Minibinder substitutions against a Brevibacterium MGMT family protein

The starting design is a 65-residue helical minibinder that rests its first two helices against a largely helical surface of the target, an MGMT family protein from Brevibacterium. All structures and effects on binding described here are computed, and none is measured.

Starting design: MSVEEKLEKYKKLLRKFKSPKLLRDFTRKMREKGFVGTPEGKEIIRENPKEFLEIMREYEEKIKQ

Target: MDELRAELVLRAAESVPAGRIAPYGMLGRITGTGARFVGRVMAVYGREVPWWRVTNAKGELPPELLTRAREKWHLEGIPLDPPSARIRRCLADEDELRCRWEPRITDIVGATDPVDAGDRTTTEGGP

A model of the two together, with the target as the first chain:
């Protein structure tokens, strides 16, 4: 997995405000990595970020996470139990989220040059 | 070495990480010290160049295993 692209995704997840939900596709558009890559990053590394705020398009999480997710959702006022009909009420604003994310990646953005708009994982030949 | 040169070395090091956990640890440590490319961060690096370089060296060694 491209470690720098994964970090871009994890920081996008960290940028989702409390009480809001970002679907994988939204983070994929913000980071330029795509929904599938976001889902993989969340599955492998999501424990270190507010993972309960990042779901599929239906507002769903894996069943094994639901007990812990419901606790977090309750604390933040996220009405995703049951998930599908209520995601629109707590959906993060994509442009606002991008604005929150951009300052949080200034330490790594130059290392991912050029910006990955669906490109392959690594920069050409490292040093 | 200027602050800009230090930040360029930092960005080059970021590309060498093969461990996502190590990368997260490194960048978290740098951010906690304020060692980032904002105007405020550049001032902090300029005032603390030895600590910046010590953290750089520490992680350069860790990525070599």
């Amino acid at each position: 997995m491209d470690e720098l692209r994964a970090e871009l995704v994890l920081r996008a997840a960290e940028s989702v405000p409390a009480g809001r939900i970002a679907p994988y596709g939204m983070l994929g558009r913000i980071t330029g990595t795509g929904a599938r890559f976001v889902g993989r990053v969340m599955a492998v590394y999501g424990r270190e970020v507010p993972w309960w705020r990042v779901t599929n398009a239906k507002g769903e999480l894996p069943p094994e996470l639901l007990t812990r997710a419901r606790e977090k959702w309750h604390l933040e006022g996220i009405p995703l139990d049951p998930p599908s009909a209520r995601i629109r009420r707590c959906l993060a604003d994509e442009d606002e989220l991008r604005c929150r994310w951009e300052p949080r990646i200034t330490d790594i953005v130059g290392a991912t040059d050029p910006v990955d708009a669906g490109d392959r994982t690594t920069t050409e030949g490292g040093p | 070495m200027s602050v800009e040169e230090k930040l360029e070395k930092y960005k080059k090091l970021l590309r060498k990480f093969k461990s996502p956990k190590l990368l997260r640890d490194f960048t978290r440590k740098m951010r906690e010290k304020g060692f980032v490319g904002t105007p405020e961060g550049k001032e902090i690096i300029r005032e603390n160049p030895k600590e910046f370089l010590e953290i750089m060296r520490e992680y350069e060694e860790k990525i070599k295993q």

On binder helix 1, Tyr10 hydrogen-bonds to target Asp107, Lys11 lies against Gly110, Leu14 packs among Leu4, Ile108 and Ala111, and Arg15 hydrogen-bonds to the backbone of Gly110 and Ala111. On binder helix 2, Pro20 meets target Glu3 and Tyr45, Leu23 meets Glu3 and Leu4, and Thr27 hydrogen-bonds to Arg11. The same helix supplies salt bridges: Arg24 to target Glu7, Glu14 and Glu48, Arg28 to Glu48, and Arg31 to Asp107. Every substitution is made in the binder and compared with the current lead, initially the starting design.

Round 1 combines p.Arg15Lys and p.Leu53Arg, and the pair is predicted to be neutral. Lys15 still touches target Ala111 but lacks the arginine's hydrogen bonds to the backbone, which suggests that these add little. Position 53, on binder helix 4, has no stable contact with the target as either residue. Neither substitution is kept.

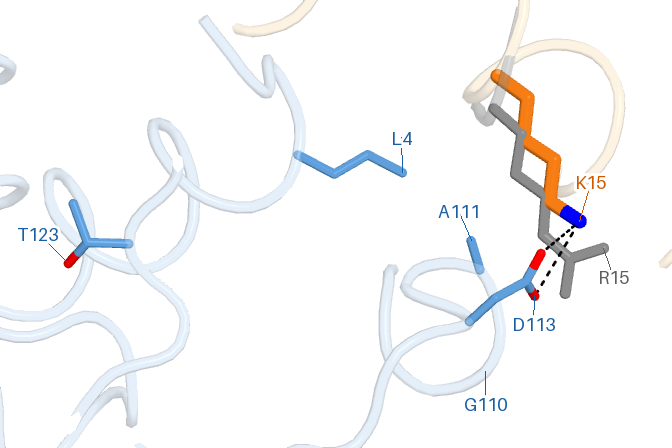
Close-up of p.Arg15Lys near target Gly110 and Ala111, with the old side chain in gray, the new one in orange and target residues in blue. Throughout, dashed lines are the polar contacts of just the one model drawn; the text follows the consensus of the predictions, so the two can differ.

In round 2, p.Arg15Lys with p.Lys16Glu leaves predicted affinity about the same. Here Lys15 has no lasting target contact, and position 16 has none before or after. Binder Leu14 loses touch with Ala111, while Tyr10 trades its earlier contacts with Asp107 for a hydrogen bond to that residue's backbone. This edge of the interface seems to tolerate some rearrangement, and the starting design remains the current lead.

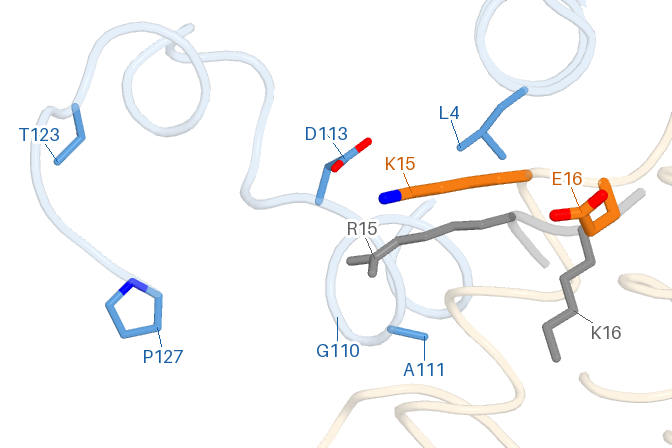
Close-up of p.Arg15Lys and p.Lys16Glu, with target residues including Gly110, Ala111 and Asp113.

Round 3 pairs p.Ser19Asn with p.Arg28Ile and is computed to be unfavorable. The variant cannot be placed reliably on the target, so any explanation rests on the old contacts. Ser19, in the binder's loop between helices 1 and 2, only grazes target Glu3, whereas Arg28 makes a salt bridge to Glu48 that isoleucine cannot. That loss is a plausible cause, though this round does not separate the two changes.

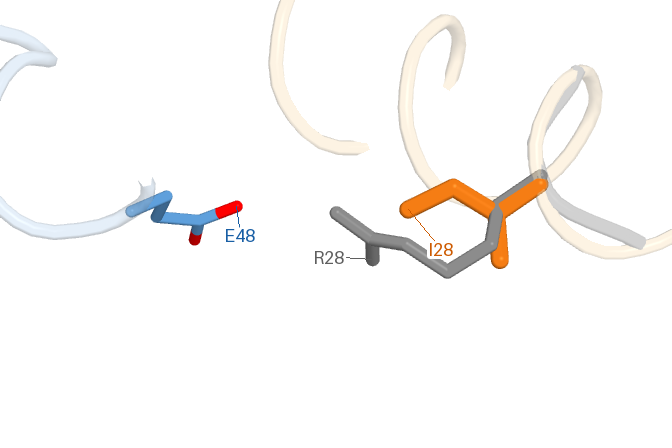
Close-up of p.Arg28Ile beside target Glu48, with the variant overlaid on the earlier design's pose.

With p.Tyr10Ser and p.Arg28Lys in round 4, predicted affinity falls. No dependable bound arrangement emerges. Serine is probably too short to reproduce the tyrosine's packing and hydrogen bond with target Asp107. Lysine keeps the charge that attracts Glu48, but offers less reach and fewer hydrogen-bonding options than arginine. Either change could be responsible.

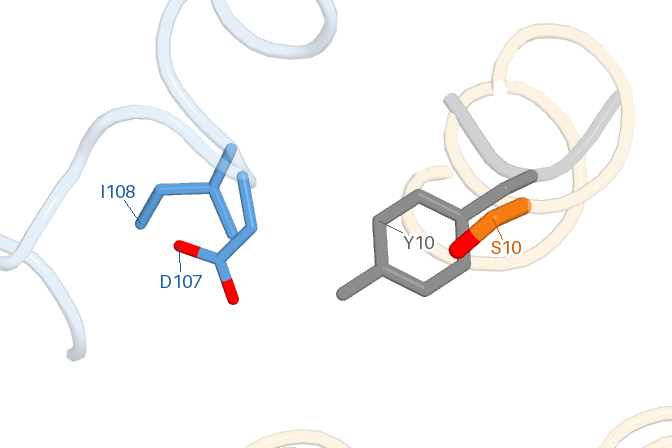
Close-up of p.Tyr10Ser with target Asp107 and Ile108.

Round 5 makes p.Arg24Ser alone, which is predicted to impair binding. Arg24 lays its long side chain across target Glu7 and Leu10 and pairs its charge with Glu7, Glu14 and Glu48. A small, uncharged serine can do neither job, which likely explains why the model finds no convincing position for the binder.

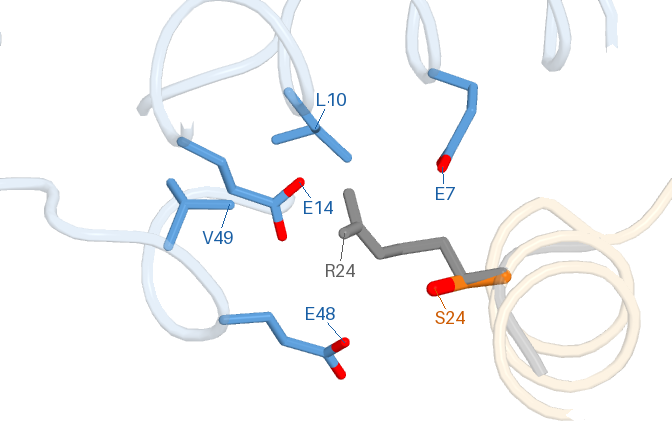
Close-up of p.Arg24Ser with target Glu7, Leu10, Glu14 and Glu48, the variant superimposed on the earlier design's pose.

In round 6, p.Lys11Tyr is computed to be favorable. The lysine rests only on target Gly110, while the tyrosine covers Ala111 as well. Glycine and alanine leave a shallow helix surface exposed, and a flat aromatic ring plausibly covers it better than a flexible, charged chain. Elsewhere, binder Tyr10 moves its hydrogen bond to the backbone of Asp107, and binder Arg31 stops packing against target Arg11. This variant becomes the current lead.

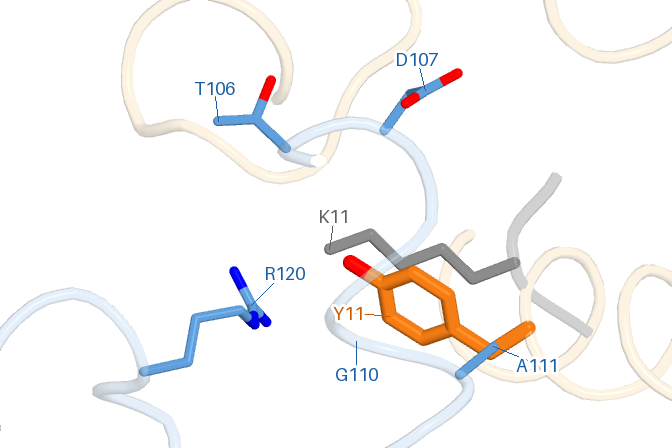
Close-up of p.Lys11Tyr with target residues including Asp107, Gly110 and Ala111.

Round 7 introduces p.Phe17His and p.Lys21Gln, and the result is expected to be a weaker binder. Its placement on the target is uncertain. In the current lead, loop residue Phe17 only brushes target Glu3, and Lys21 on helix 2 only brushes Glu48, so direct contacts explain little. The phenylalanine may support the binder's own fold, or the lysine's charge may help near an acidic surface.

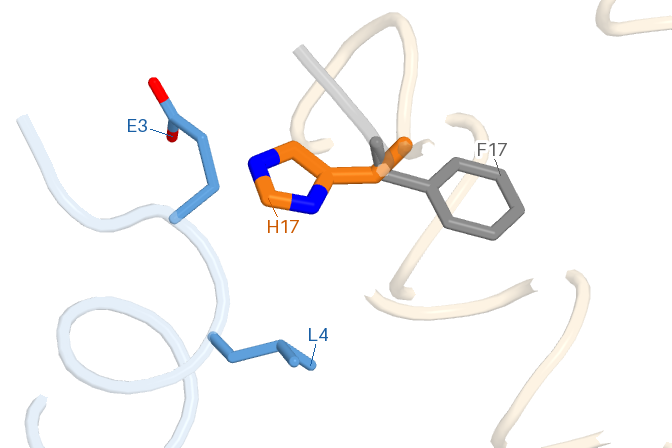
Close-up of p.Phe17His with target Glu3 and Leu4.

Round 8 tests p.Ser19Asn by itself, with essentially no change in predicted affinity. The serine's faint contact with target Glu3 disappears, and the asparagine makes no lasting one. This points toward p.Arg28Ile as the damaging change in round 3, although the background now includes Tyr11. The current lead keeps Ser19.

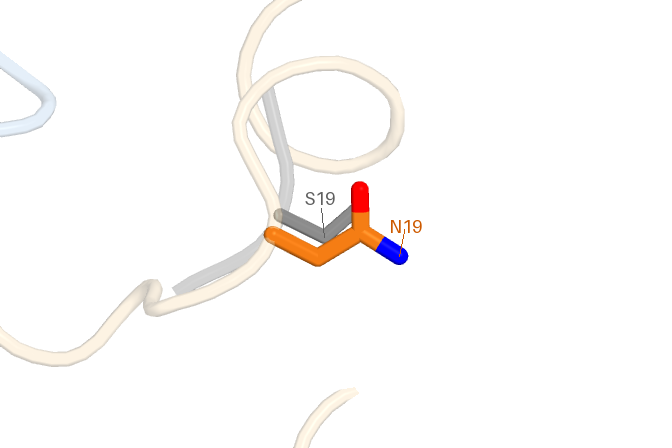
Close-up of p.Ser19Asn, with no target residue near enough to be drawn.

The round 9 pair, p.Leu14Phe and p.Phe17Glu, is predicted to be strongly deleterious. The model no longer settles on a bound position. Leu14 fits against target Ile108 and Ala111, where a larger, rigid ring may not have room. Glu17 puts a negative charge near target Glu3 and, as in round 7, removes the phenylalanine. The two effects cannot be told apart.

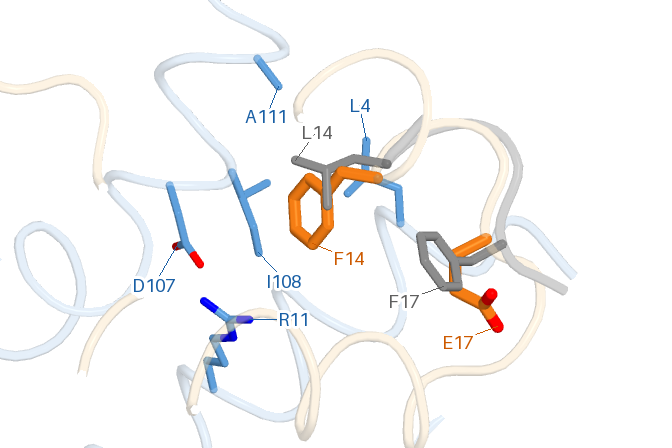
Close-up of p.Leu14Phe and p.Phe17Glu, with target residues including Leu4, Ile108 and Ala111.

In round 10, p.Tyr10Ala and p.Pro20Glu together make predicted affinity fall sharply. Alanine cannot make the tyrosine's hydrogen bond to the backbone of target Asp107, and it removes most of the side chain's bulk. Glutamate brings a negative charge to where Pro20 sits against target Glu3 and Tyr45, inviting repulsion from Glu3. Both are reasonable suspects, but the variant yields no trustworthy complex to inspect.

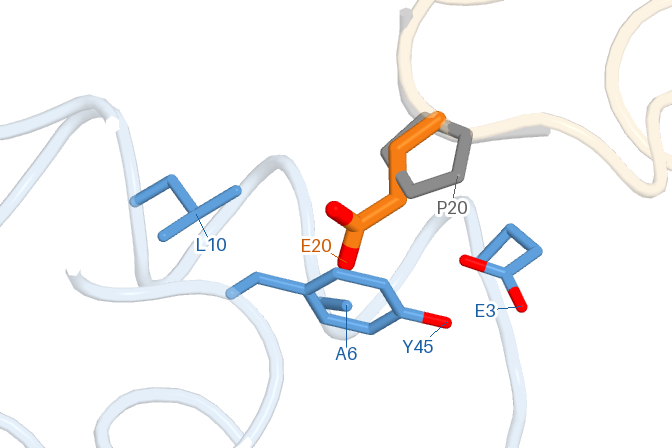
Close-up of p.Pro20Glu with target Glu3, Ala6, Leu10 and Tyr45, the variant overlaid on the earlier design's pose.

Round 11 combines p.Arg24Leu with p.Arg31Asn and is computed to be highly unfavorable. In the current lead, Arg24 forms salt bridges with target Glu7 and Glu14, and Arg31 forms one with Asp107. Neither replacement is charged, and the binder has no well-defined position afterward. Any relief from removing Arg31's charge near target Arg11 apparently fails to make up for what is lost.

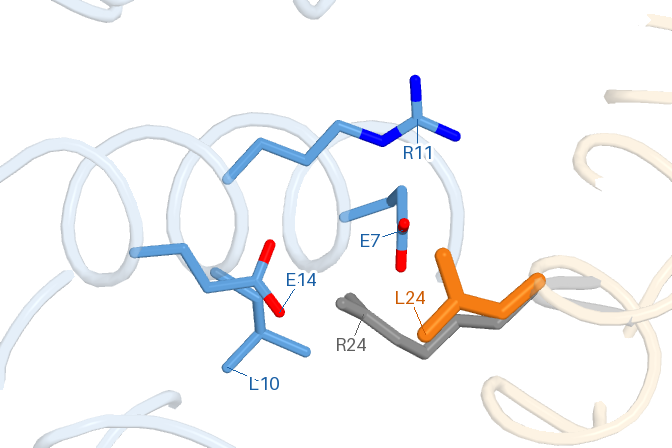
Close-up of p.Arg24Leu with target Glu7, Leu10, Arg11 and Glu14, the variant set onto the earlier design's pose.

With p.Tyr11Trp and p.Arg31Leu, the round 12 variant is expected to be a much weaker binder. It too lacks a reliable placement. Tryptophan may be too large for the spot that tyrosine occupies over target Gly110 and Ala111, and leucine gives up the salt bridge to Asp107. Rounds 11 and 12 both remove Arg31, which hints that it matters, but neither isolates it.

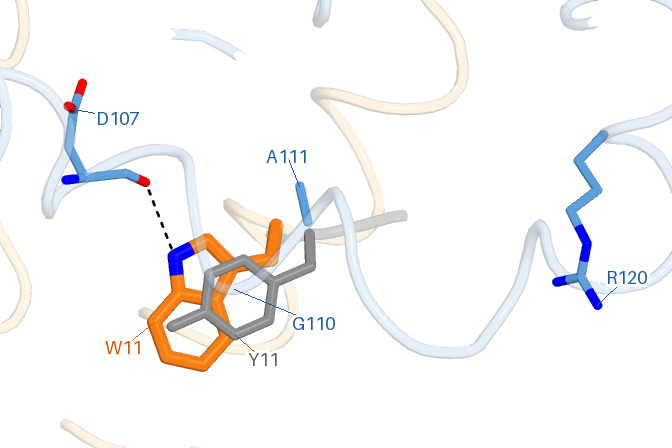
Close-up of p.Tyr11Trp with target Asp107, Gly110, Ala111 and Arg120.

Round 13 makes p.Thr27His, which is predicted to impair binding severely. Thr27 hydrogen-bonds to target Arg11 while packing against Ile108. Histidine can also form hydrogen bonds, but its ring is much bulkier and places its polar atoms farther out. A poor fit is the likely reason that no credible complex is found.

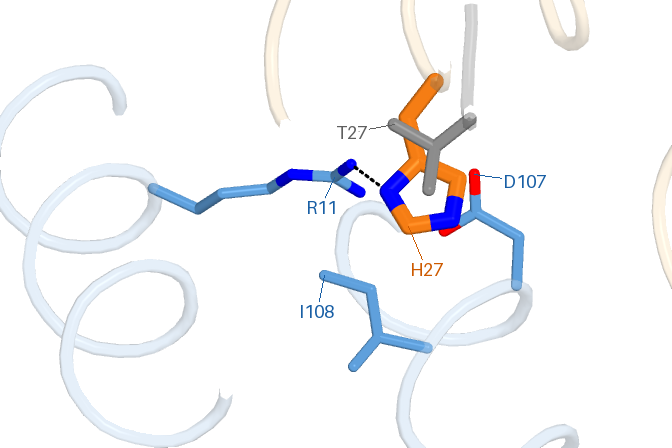
Close-up of p.Thr27His with target Arg11, Asp107 and Ile108.

In round 14, p.Tyr10Phe comes with p.Pro20Ile, and predicted affinity rises substantially. Phe10 lacks the hydroxyl that bonded to the backbone of target Asp107 and now only skims that residue, so the bond appears dispensable. Ile20 keeps the proline's contacts with target Glu3 and Tyr45 and extends to Glu7 and Leu10. A branched hydrophobic side chain suits the leucine, the tyrosine ring and the carbon stems of the glutamates. This added packing is the most visible gain, though neither substitution is tested alone. Both are carried into the new current lead.

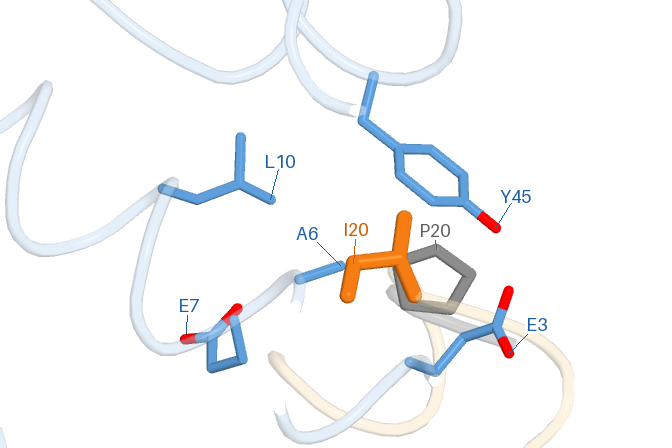
Close-up of p.Pro20Ile with target Glu3, Ala6, Glu7, Leu10 and Tyr45.

The round 15 substitution, p.Leu23Trp, is predicted to be highly deleterious. Leu23 nestles against target Glu3, Leu4 and Glu7. The far larger tryptophan probably crowds this stretch of helix and holds the proteins apart, which would account for the absence of a clear binding position.

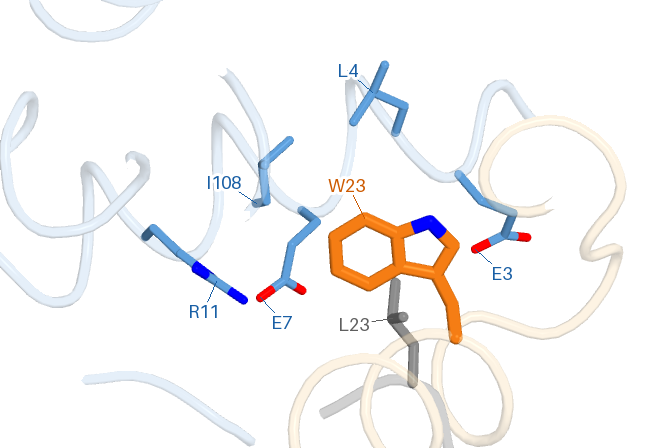
Close-up of p.Leu23Trp with target Glu3, Leu4, Glu7, Arg11 and Ile108.

Round 16 tries p.Thr27Leu and is computed to be unfavorable. Leucine preserves the packing against target Ile108 but has no hydroxyl to bond with Arg11. Taken with the histidine result, this suggests that the position needs both a compact side chain and a hydrogen-bonding group.

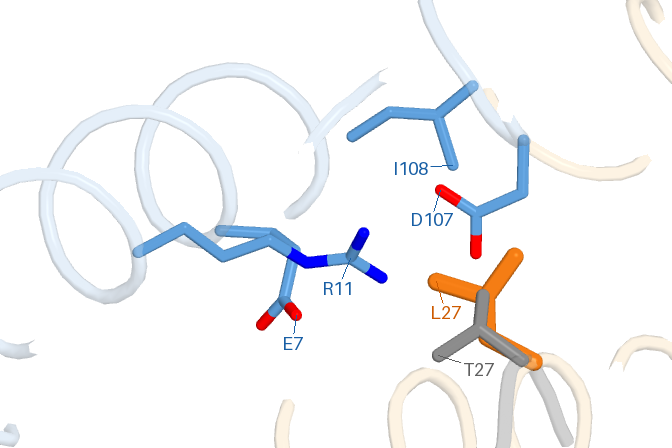
Close-up of p.Thr27Leu with target Glu7, Arg11, Asp107 and Ile108.

With p.Arg24Ala in round 17, predicted affinity falls steeply. Alanine cannot replace the salt bridges to target Glu7 and Glu14 or the arginine's packing on Glu7 and Leu10, and the binder's position becomes uncertain. As with serine and leucine here, losing the long, positively charged side chain is the likely problem.

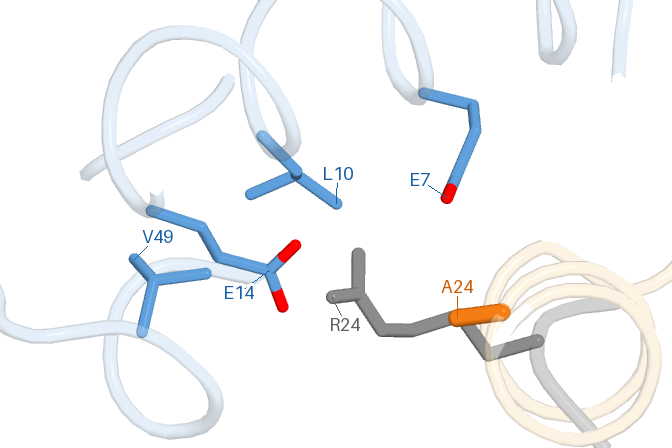
Close-up of p.Arg24Ala with target Glu7, Leu10, Glu14 and Val49.

Round 18 makes p.Leu14Gln, and the variant is expected to be a far weaker binder. Gln14 still touches target Ile108 and gains a hydrogen bond to the backbone of Asp107, but it loses the leucine's contacts with Leu4 and Ala111. Binder Tyr11 and Arg15 also lose their hold on Ala111, while Ile20 picks up Ala6. The new contacts seem a poor exchange for hydrophobic packing that also helps seat the neighboring residues.

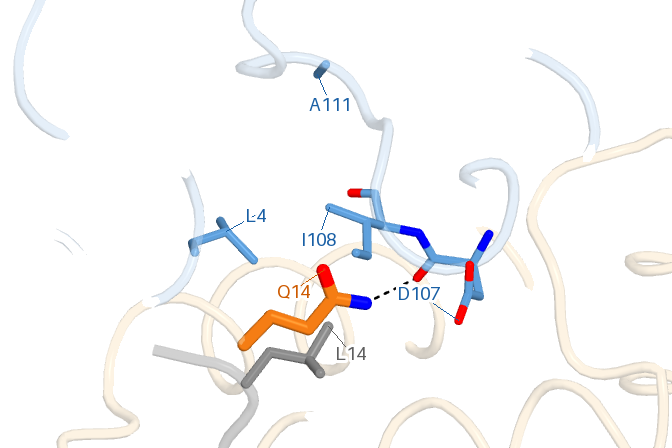
Close-up of p.Leu14Gln with target Leu4, Asp107, Ile108 and Ala111.

The best design overall is the round 14 variant, which carries p.Tyr10Phe, p.Lys11Tyr and p.Pro20Ile. It is expected to be a much stronger binder than the starting design, and its interface is modelled with confidence.

Final design: MSVEEKLEKFYKLLRKFKSIKLLRDFTRKMREKGFVGTPEGKEIIRENPKEFLEIMREYEEKIKQ

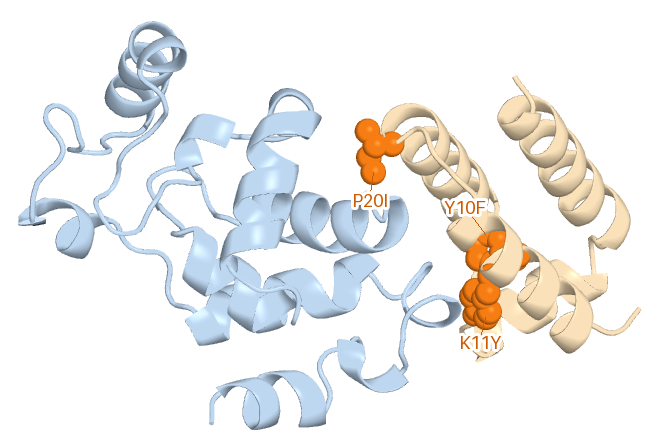
The whole final complex, with the target in pale blue, the binder in pale orange and the side chains that differ from the start as orange spheres.

For this target, the predictions favor closely fitting hydrophobic side chains alongside well-placed positive charges. On binder helix 1, they favor leucine at 14 against target Leu4, Ile108 and Ala111, and tyrosine at 11 over Gly110 and Ala111. On helix 2, they favor leucine at 23 against Glu3, Leu4 and Glu7, and a small hydrogen-bonding threonine at 27 between Arg11 and Ile108. Isoleucine at 20, reaching Leu10 and Tyr45, is favored in combination with phenylalanine at 10.

Arg24, paired with target Glu7 and Glu14, is the best-supported charge. Arg31, paired with Asp107, and Arg28, which reaches Glu48 in the starting design, also look worth keeping, as does Phe17, though the evidence for these comes from paired substitutions. Binder positions 15, 16, 19 and 53 tolerate the changes tried. The predictions argue against bulkier residues at 23 or 27, a polar residue at 14 and loss of the arginine at 24. Less certainly, they also disfavor small residues at 10, larger rings at 11 or 14, and new negative charges near target Glu3.